Substitutions in a nanobody designed against FliS

The target is the bacterial flagellar secretion chaperone FliS: MNSAMEYRRVEINTSDKVRIVSLLYDGAISFMRMALQGIEDGDIVSKGLYIGKATSIVGELSSSLDMETGGEISPNLKRLYDFILDRLFHANMRNDRDAMDVAIKVLDVLRDAWKDIEKNQHCRPAVEGRPLGMGVRV

The starting nanobody, numbered sequentially along its chain: QVQLQESGGGLVQAGGSLRLSCAASGYTFSDYIFGWYRQAPGKEREFVAAINWDGVAAYADSVKGRFTISRDNAKNTVYLQMNSLKPEDTAVYYCAAYRSVLLSLAYWGQGTQVTVSS

The two are predicted to dock like this:
Amino acid sequence: MNSAMEYRRVEINTSDKVRIVSLLYDGAISFMRMALQGIEDGDIVSKGLYIGKATSIVGELSSSLDMETGGEISPNLKRLYDFILDRLFHANMRNDRDAMDVAIKVLDVLRDAWKDIEKNQHCRPAVEGRPLGMGVRV
Amino acid sequence: QVQLQESGGGLVQAGGSLRLSCAASGYTFSDYIFGWYRQAPGKEREFVAAINWDGVAAYADSVKGRFTISRDNAKNTVYLQMNSLKPEDTAVYYCAAYRSVLLSLAYWGQGTQVTVSS
Repeated sequence: MNSAMEYRRVEINTSDKVRIVSLLYDGAISFMRMALQGIEDGDIVSKGLYIGKATSIVGELSSSLDMETGGEISPNLKRLYDFILDRLFHANMRNDRDAMDVAIKVLDVLRDAWKDIEKNQHCRPAVEGRPLGMGVRV
Repeated sequence: QVQLQESGGGLVQAGGSLRLSCAASGYTFSDYIFGWYRQAPGKEREFVAAINWDGVAAYADSVKGRFTISRDNAKNTVYLQMNSLKPEDTAVYYCAAYRSVLLSLAYWGQGTQVTVSS
């Protein structure tokens, strides 16, 4: 029996989503730092590769926002992701180290907010199982 | 999309070790976060460990220091090294694959039974 032929979905709880989102942010920041190193070294291939990977992650985070669950927070988070995407675009097109630094700093702040939620769930009560302030939907 | 096949489960004495494997096939293995979950009879499925494409890992408190998740991108395989096993670790262990767009959706394997006898 080849179980690899079956597609399965299982509901995951809110604390698991926070952990997964935190790992996504960690990975995206790592790609951005690798791209920054590519800019500094003049390694155009490395820069393009890692900006592409970071852009894909942030774009998917932005498109996955549930405006219903976030109230005003999901549009604000979308604006932050869109800002990061703009900075990644300029970093890629213009080898703009400052644009890359800003993108990293903004995502780093968001990552720390997610890690704080993960560590101290009872300080930020979830509404109906949704992460307060982040707007990411299951 | 992504297809997952777990192996390495079995019966082991308390204090013993097992290494679970999850072979993944499909496009862009390096773009997924992989995780291990477990489900004991009569309990909800619970998080065990997850690892991103960069090798950064997160663990449930109950397994920290005893379990290690790793990935080998060349072999498209994720591992869970389980040391100092306890009877409480008895469960069906499931491999899962995530991507950020579909956080509510995970690809799951069929699971592998781990039984820890005292």

All structures and outcomes here are computed predictions, untested by experiment.

The first step changes the nanobody's I to Y at position 51, D to Q at 54, S to L at 104 and A to Y at 106. D54 hydrogen-bonds to FliS S30, while the others only graze the target. Is this a gain, a loss or neutral for binding? A predicted loss, so the starting design remains the current lead. The variant cannot be placed reliably on FliS, leaving the cause open.

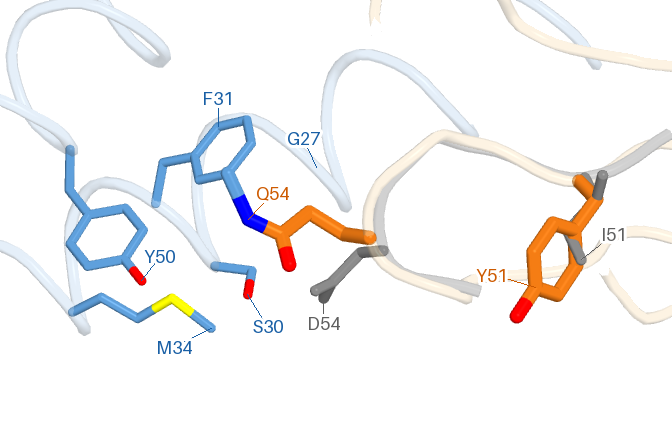
D to Q at 54 and I to Y at 51, old side chains gray and new orange, with FliS S30, F31 and M34 in blue. In every panel, a dashed line is a polar contact in that particular model; the text follows the consensus of the predictions, so the two can differ.

Suppose I becomes D at position 33, I becomes P at 51, L becomes S at 103 and Y becomes F at 107. I33 rests against FliS L23 and L24, and L103 against FliS I20. Would binding be poorer? Yes, it is predicted to be. No dependable pose emerges, though polar side chains plausibly suit this hydrophobic patch badly.

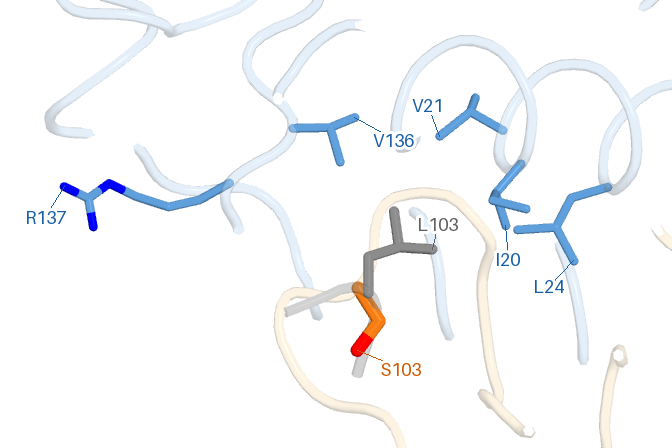
L to S at 103, overlaid on the earlier pose, with FliS I20, V21 and L24.

The nanobody's R99 forms a salt bridge with FliS E60 and a hydrogen bond with FliS S56, while L105 lies against FliS R9. Do R to P at position 99 and L to S at 105 leave the nanobody binding FliS better or worse than the current lead? Better, by prediction, and both are carried forward. Neither new residue holds a steady contact, and L103 loses FliS I20, so the contacts do not explain the gain.

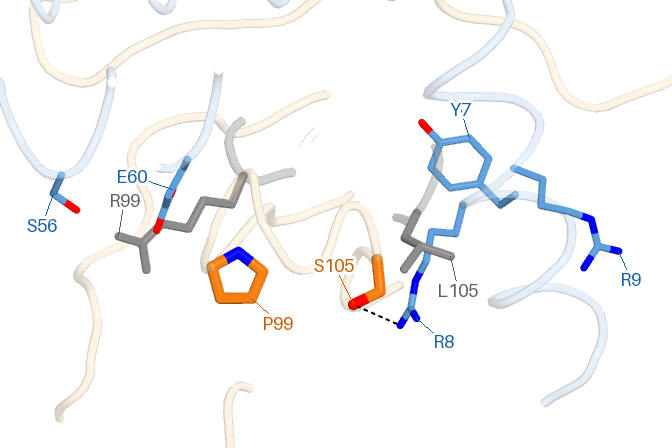
R to P at 99 and L to S at 105, with FliS R9, S56 and E60.

Would I regret ordering D to V at position 54, Y to F at 98, V to E at 101 and L to I at 103? In the current lead, D54 bonds to FliS S30 and V101 meets FliS E60, while the other two lack steady contacts. No, predicted binding improves, and all four are kept. F98 reaches FliS I20, and I103 nestles against FliS L24, E60 and L61, while V54 and E101 make only glancing contact. The added hydrophobic packing may be responsible, but no substitution is isolated.

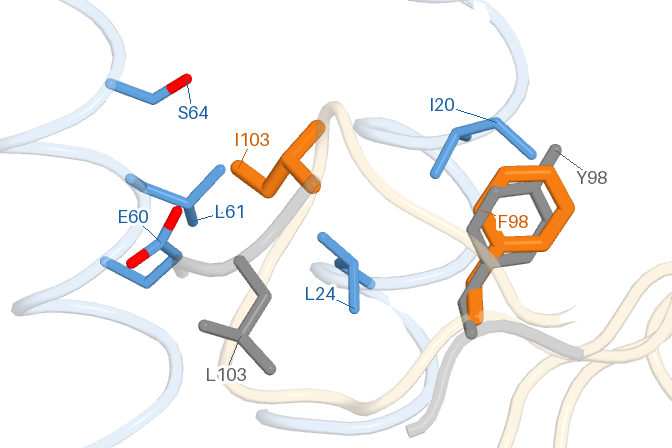
L to I at 103 and Y to F at 98, in the new pose, with FliS I20, L24, E60 and L61.

The nanobody's I33 now touches FliS I20, L23 and L24. Is I to L at position 33 a gain, a loss or neutral? A predicted loss. Leucine keeps the two target leucines but misses I20, and the nanobody's V56 loses FliS D26. Isoleucine, branching nearer the backbone, apparently fits this spot better.

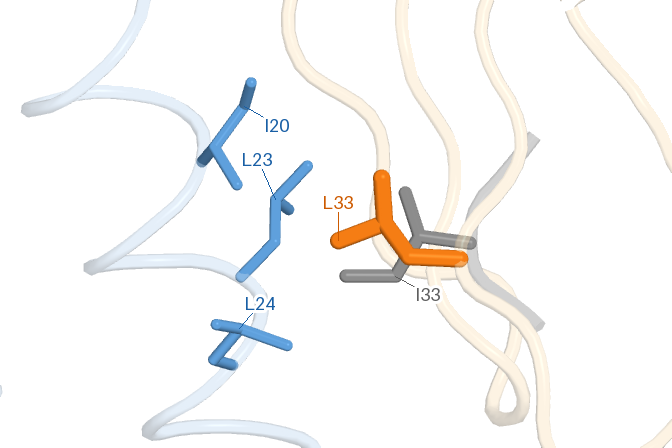
I to L at 33, with FliS I20, L23 and L24.

Suppose I to L at position 33 comes with G to A at 26, N to S at 52 and L to A at 102. I33 sits on the hydrophobic patch, N52 hydrogen-bonds to the backbone of FliS L23, and L102 touches FliS Y7. Would the nanobody bind more poorly? Yes, according to the prediction. Its placement is uncertain, and although L33 is unfavorable alone, the others may contribute.

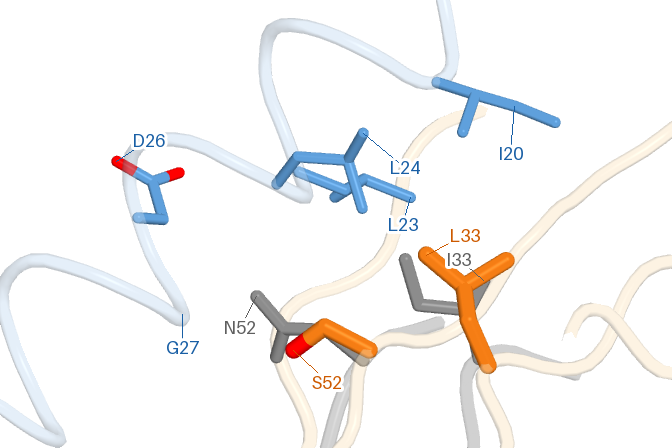
I to L at 33 and N to S at 52, with FliS I20, L23 and L24.

The nanobody's G26 has no steady partner, and S104 skims FliS R9, V10 and K17. Does the nanobody bind better or worse with G to S at position 26 and S to E at 104? Worse, as modelled. E104 also makes only light contact. The nanobody's Q110 gains a hydrogen bond to FliS R8, but W53 loses its bond to the FliS G27 backbone and S100 leaves FliS I57, which may outweigh that gain.

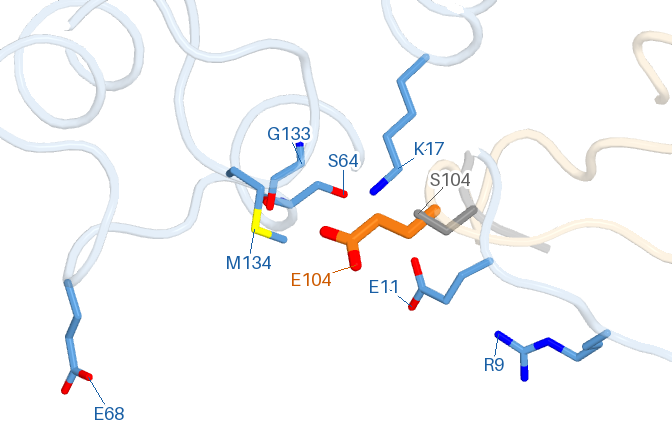
S to E at 104, with FliS R9, E11 and K17.

The nanobody's V56 lies against FliS L23 and D26, and S100 against FliS I57. Would I regret V to F at position 56 with S to L at 100? Not really: predicted binding is about unchanged, and the current lead stays. F56 retains only FliS D26, and L100 still meets FliS I57, so the extra bulk seems to add little.

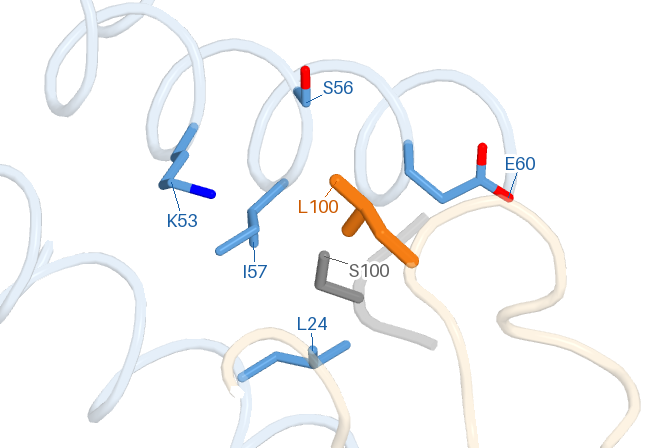
S to L at 100, with FliS L24, I57 and E60.

Are N to R at position 52, W to R at 53, Y to W at 59 and E to L at 101 together a gain, a loss or neutral? N52 holds the FliS L23 backbone, and W53 covers FliS L24, G27, F31 and I57, with hydrogen bonds to G27 and S30. The substitutions bring a large predicted loss, with no trustworthy pose. Two long, charged arginines may be hard to accommodate on this largely nonpolar surface.

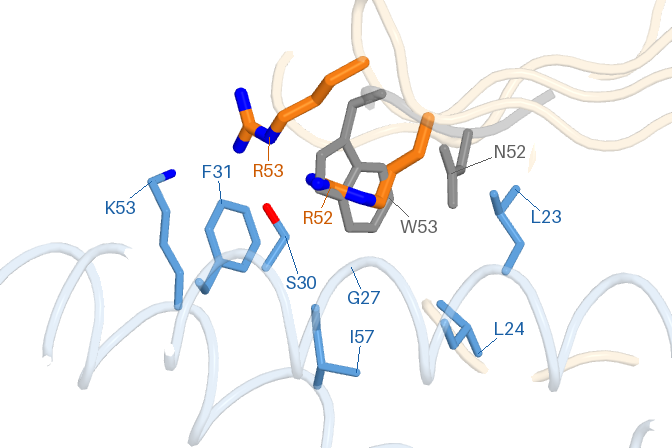
N to R at 52 and W to R at 53, with FliS L23, G27, F31 and I57.

Suppose a step brings D to I at position 31, P to I at 99, I to Y at 103 and Y to N at 107. D31 pairs with FliS K53, I103 contacts FliS L24, E60 and L61, and Y107 meets FliS Y7. Would binding suffer? Yes, it is predicted to be far poorer. The pose is unresolved, but removing a salt bridge and crowding position 103 are possible causes.

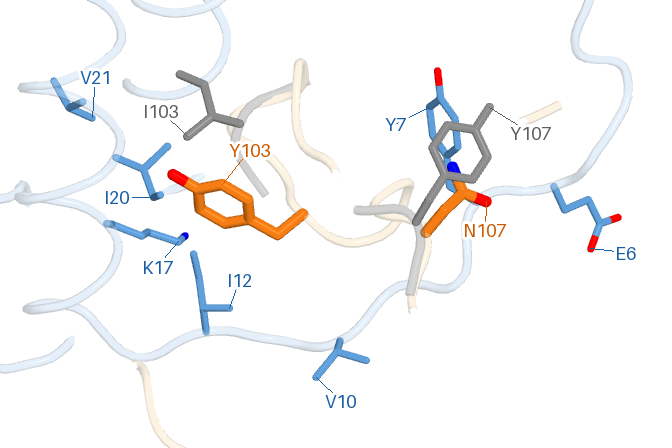
I to Y at 103 and Y to N at 107, overlaid on the earlier pose, with FliS Y7, K17 and I20.

The nanobody's N52 bonds to FliS L23 and I103 sits among FliS L24, E60 and L61, while P99 and E101 touch little. With N to D at position 52, P to R at 99, E to I at 101 and I to L at 103, does the nanobody bind FliS better or worse than the current lead? Worse, by prediction. The nanobody shifts: I101 takes over FliS L24 and L61, L103 only brushes FliS K17, and R99 finds no steady partner. D52 meets FliS L24 without the backbone bond, and the D31 salt bridge breaks, losses that probably matter.

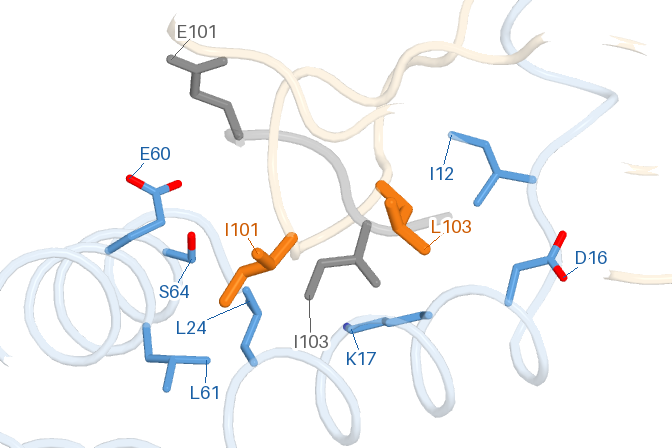
E to I at 101 and I to L at 103, in the new pose, with FliS K17, L24 and L61.

The nanobody's A58 grazes FliS L23 and E118, and F98 leans on FliS I20. Would I regret ordering A to N at position 58 and F to W at 98? No, computed binding improves, and both join the current lead. In a shifted pose, N58 hydrogen-bonds to FliS R19 and rests on L23, while W98 spans FliS I12 and I20. New hydrogen bonds also link Y37 to FliS D16 and the Y59 backbone to FliS R19. Both the polar network and the broader ring may help.

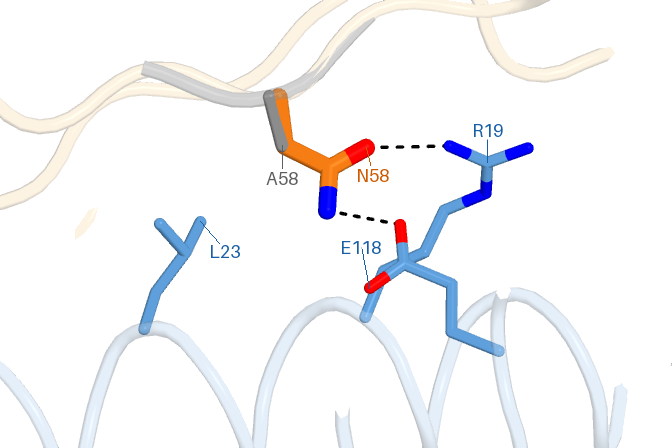
A to N at 58, with FliS R19, L23 and E118.

The nanobody's D31 pairs with FliS K53, W53 covers FliS L24, G27, F31 and I57, L102 brushes FliS E60, and S104 bonds backbone to backbone with FliS I12. Is it a gain, a loss or neutral to change D to L at position 31, W to F at 53, L to V at 102 and S to N at 104? A predicted loss. V102 reaches FliS R9, and N104 keeps the backbone bond and adds FliS K17. However, the salt bridge disappears and F53 misses FliS L24, which may cost more.

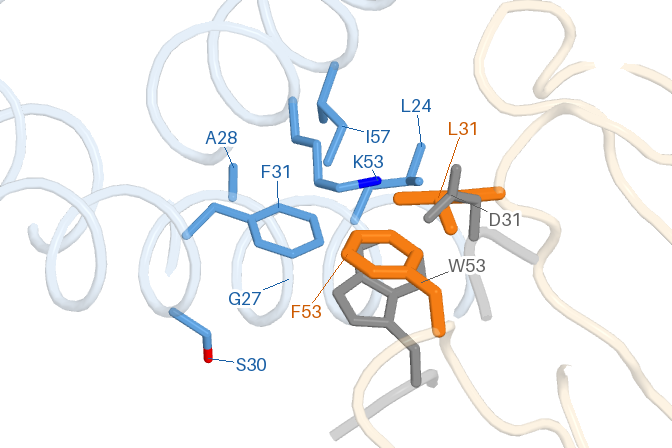
D to L at 31 and W to F at 53, with FliS L24, F31, K53 and I57.

Suppose I becomes M at position 33 and N becomes D at 52, replacing the residues that cover FliS I20, L23 and L24 and bond to the L23 backbone. Would this be a poorer binder? Yes, a far poorer one in the prediction, with no reliable placement. Aspartate cannot donate a hydrogen bond as asparagine's side chain does, and methionine may fit badly, but their effects cannot be separated.

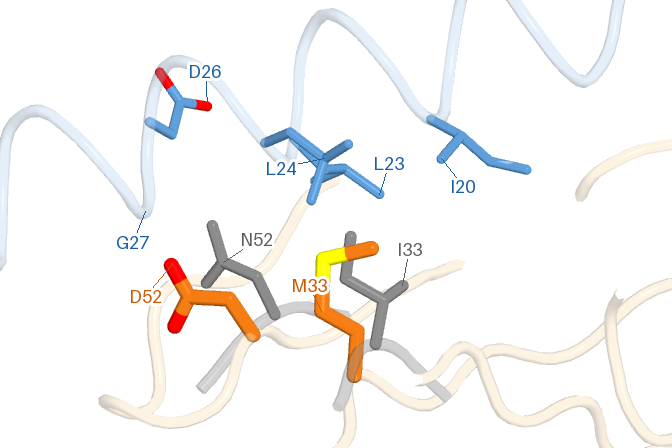
I to M at 33 and N to D at 52, with FliS I20, L23, L24 and D26.

The nanobody's A57 and S100 touch the target lightly, S104 bonds to the FliS I12 backbone, and S105 meets FliS R9. Is the nanobody a better or worse binder with A to H at position 57, S to K at 100, S to G at 104 and S to T at 105? Far worse, as modelled. G104 and T105 preserve their contacts and K100 lies against FliS E60, but the pose moves. I33 loses FliS L23 and L24 and D31 loses its salt bridge, which likely accounts for much of the drop.

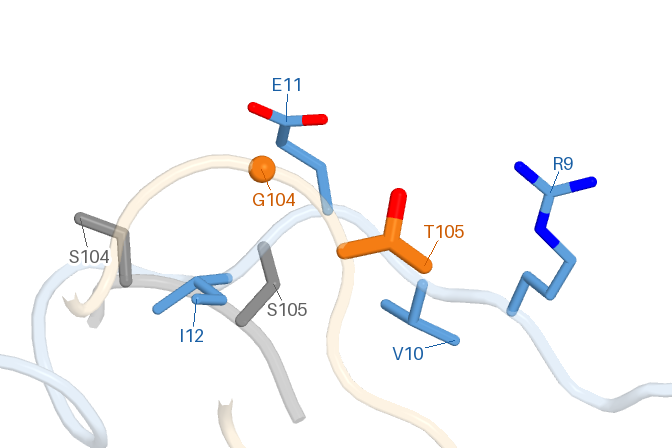
S to G at 104 and S to T at 105, in the new pose, with FliS R9, V10 and I12.

Would I regret S to I at position 100, where serine skims FliS L24, I57 and E60? Not really: expected binding is about equal, and the current lead keeps serine. I100 settles against FliS I57 while N52 loses its packing against FliS L23, perhaps an even trade.

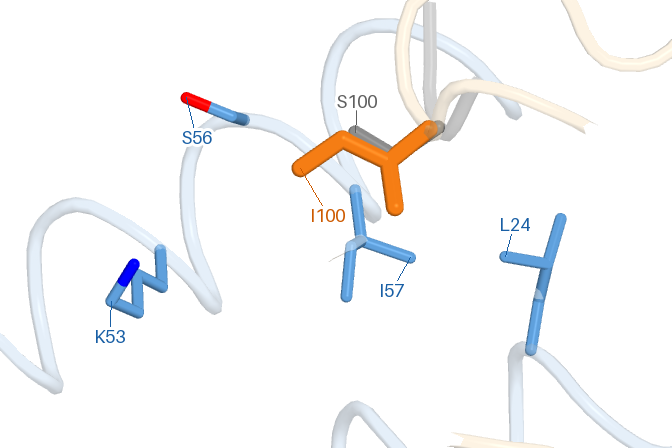
S to I at 100, with FliS L24, S56 and I57.

Is W to M at position 53, where tryptophan covers FliS L24, G27, F31 and I57, a gain, a loss or neutral? A predicted gain, and it is kept. M53 retains FliS F31 and I57, and neighboring V54 now reaches F31 too. The slimmer, flexible side chain may let the loop settle more comfortably.

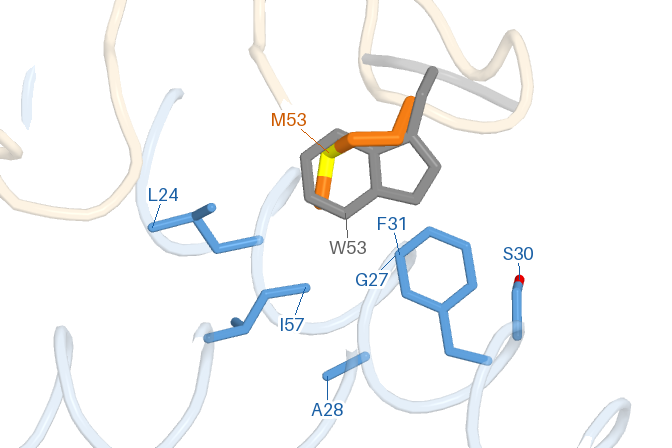
W to M at 53, with FliS L24, G27, F31 and I57.

The best design overall carries M53, V54, N58, W98, P99, E101, I103 and S105. It is predicted to bind far better than the start, with moderate confidence in the modelled interface.

Its sequence: QVQLQESGGGLVQAGGSLRLSCAASGYTFSDYIFGWYRQAPGKEREFVAAINMVGVANYADSVKGRFTISRDNAKNTVYLQMNSLKPEDTAVYYCAAWPSELISSAYWGQGTQVTVSS

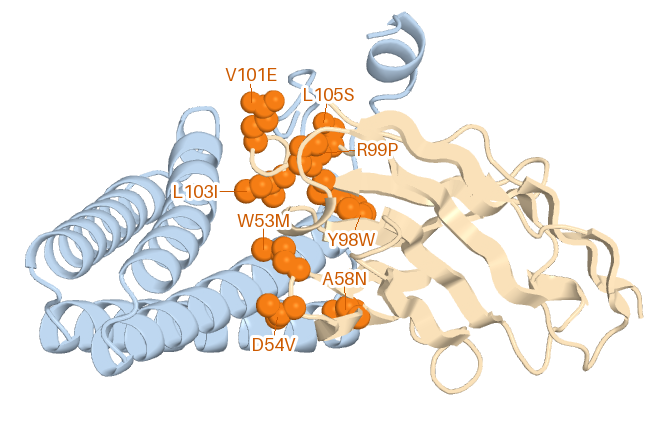
The final complex, with FliS pale blue, the nanobody pale orange and side chains that differ from the start as orange spheres.

What, then, does FliS want from a binder? The predictions favor well-fitted hydrophobic side chains: I33 on FliS I20, L23 and L24, W98 on FliS I12 and I20, I103 on FliS L24 and L61, and M53 with V54 on FliS F31. Among these, single substitutions support only isoleucine over leucine at 33 and methionine over tryptophan at 53.

Around that core, they favor polar partners: acidic D31 for FliS K53, the N52 amide for the FliS L23 backbone, N58 for FliS R19 and E118, and Y37 for FliS D16. The nanobody's backbone at 104 and 106 pairs with that of FliS I12 and V10. Hydrophobic bulk at 100 brings no predicted benefit. The predictions disfavor variants that put charge at 33, 52 or 53, replace I103 or lose the D31 salt bridge, though each of those warnings comes from substitutions made in combination.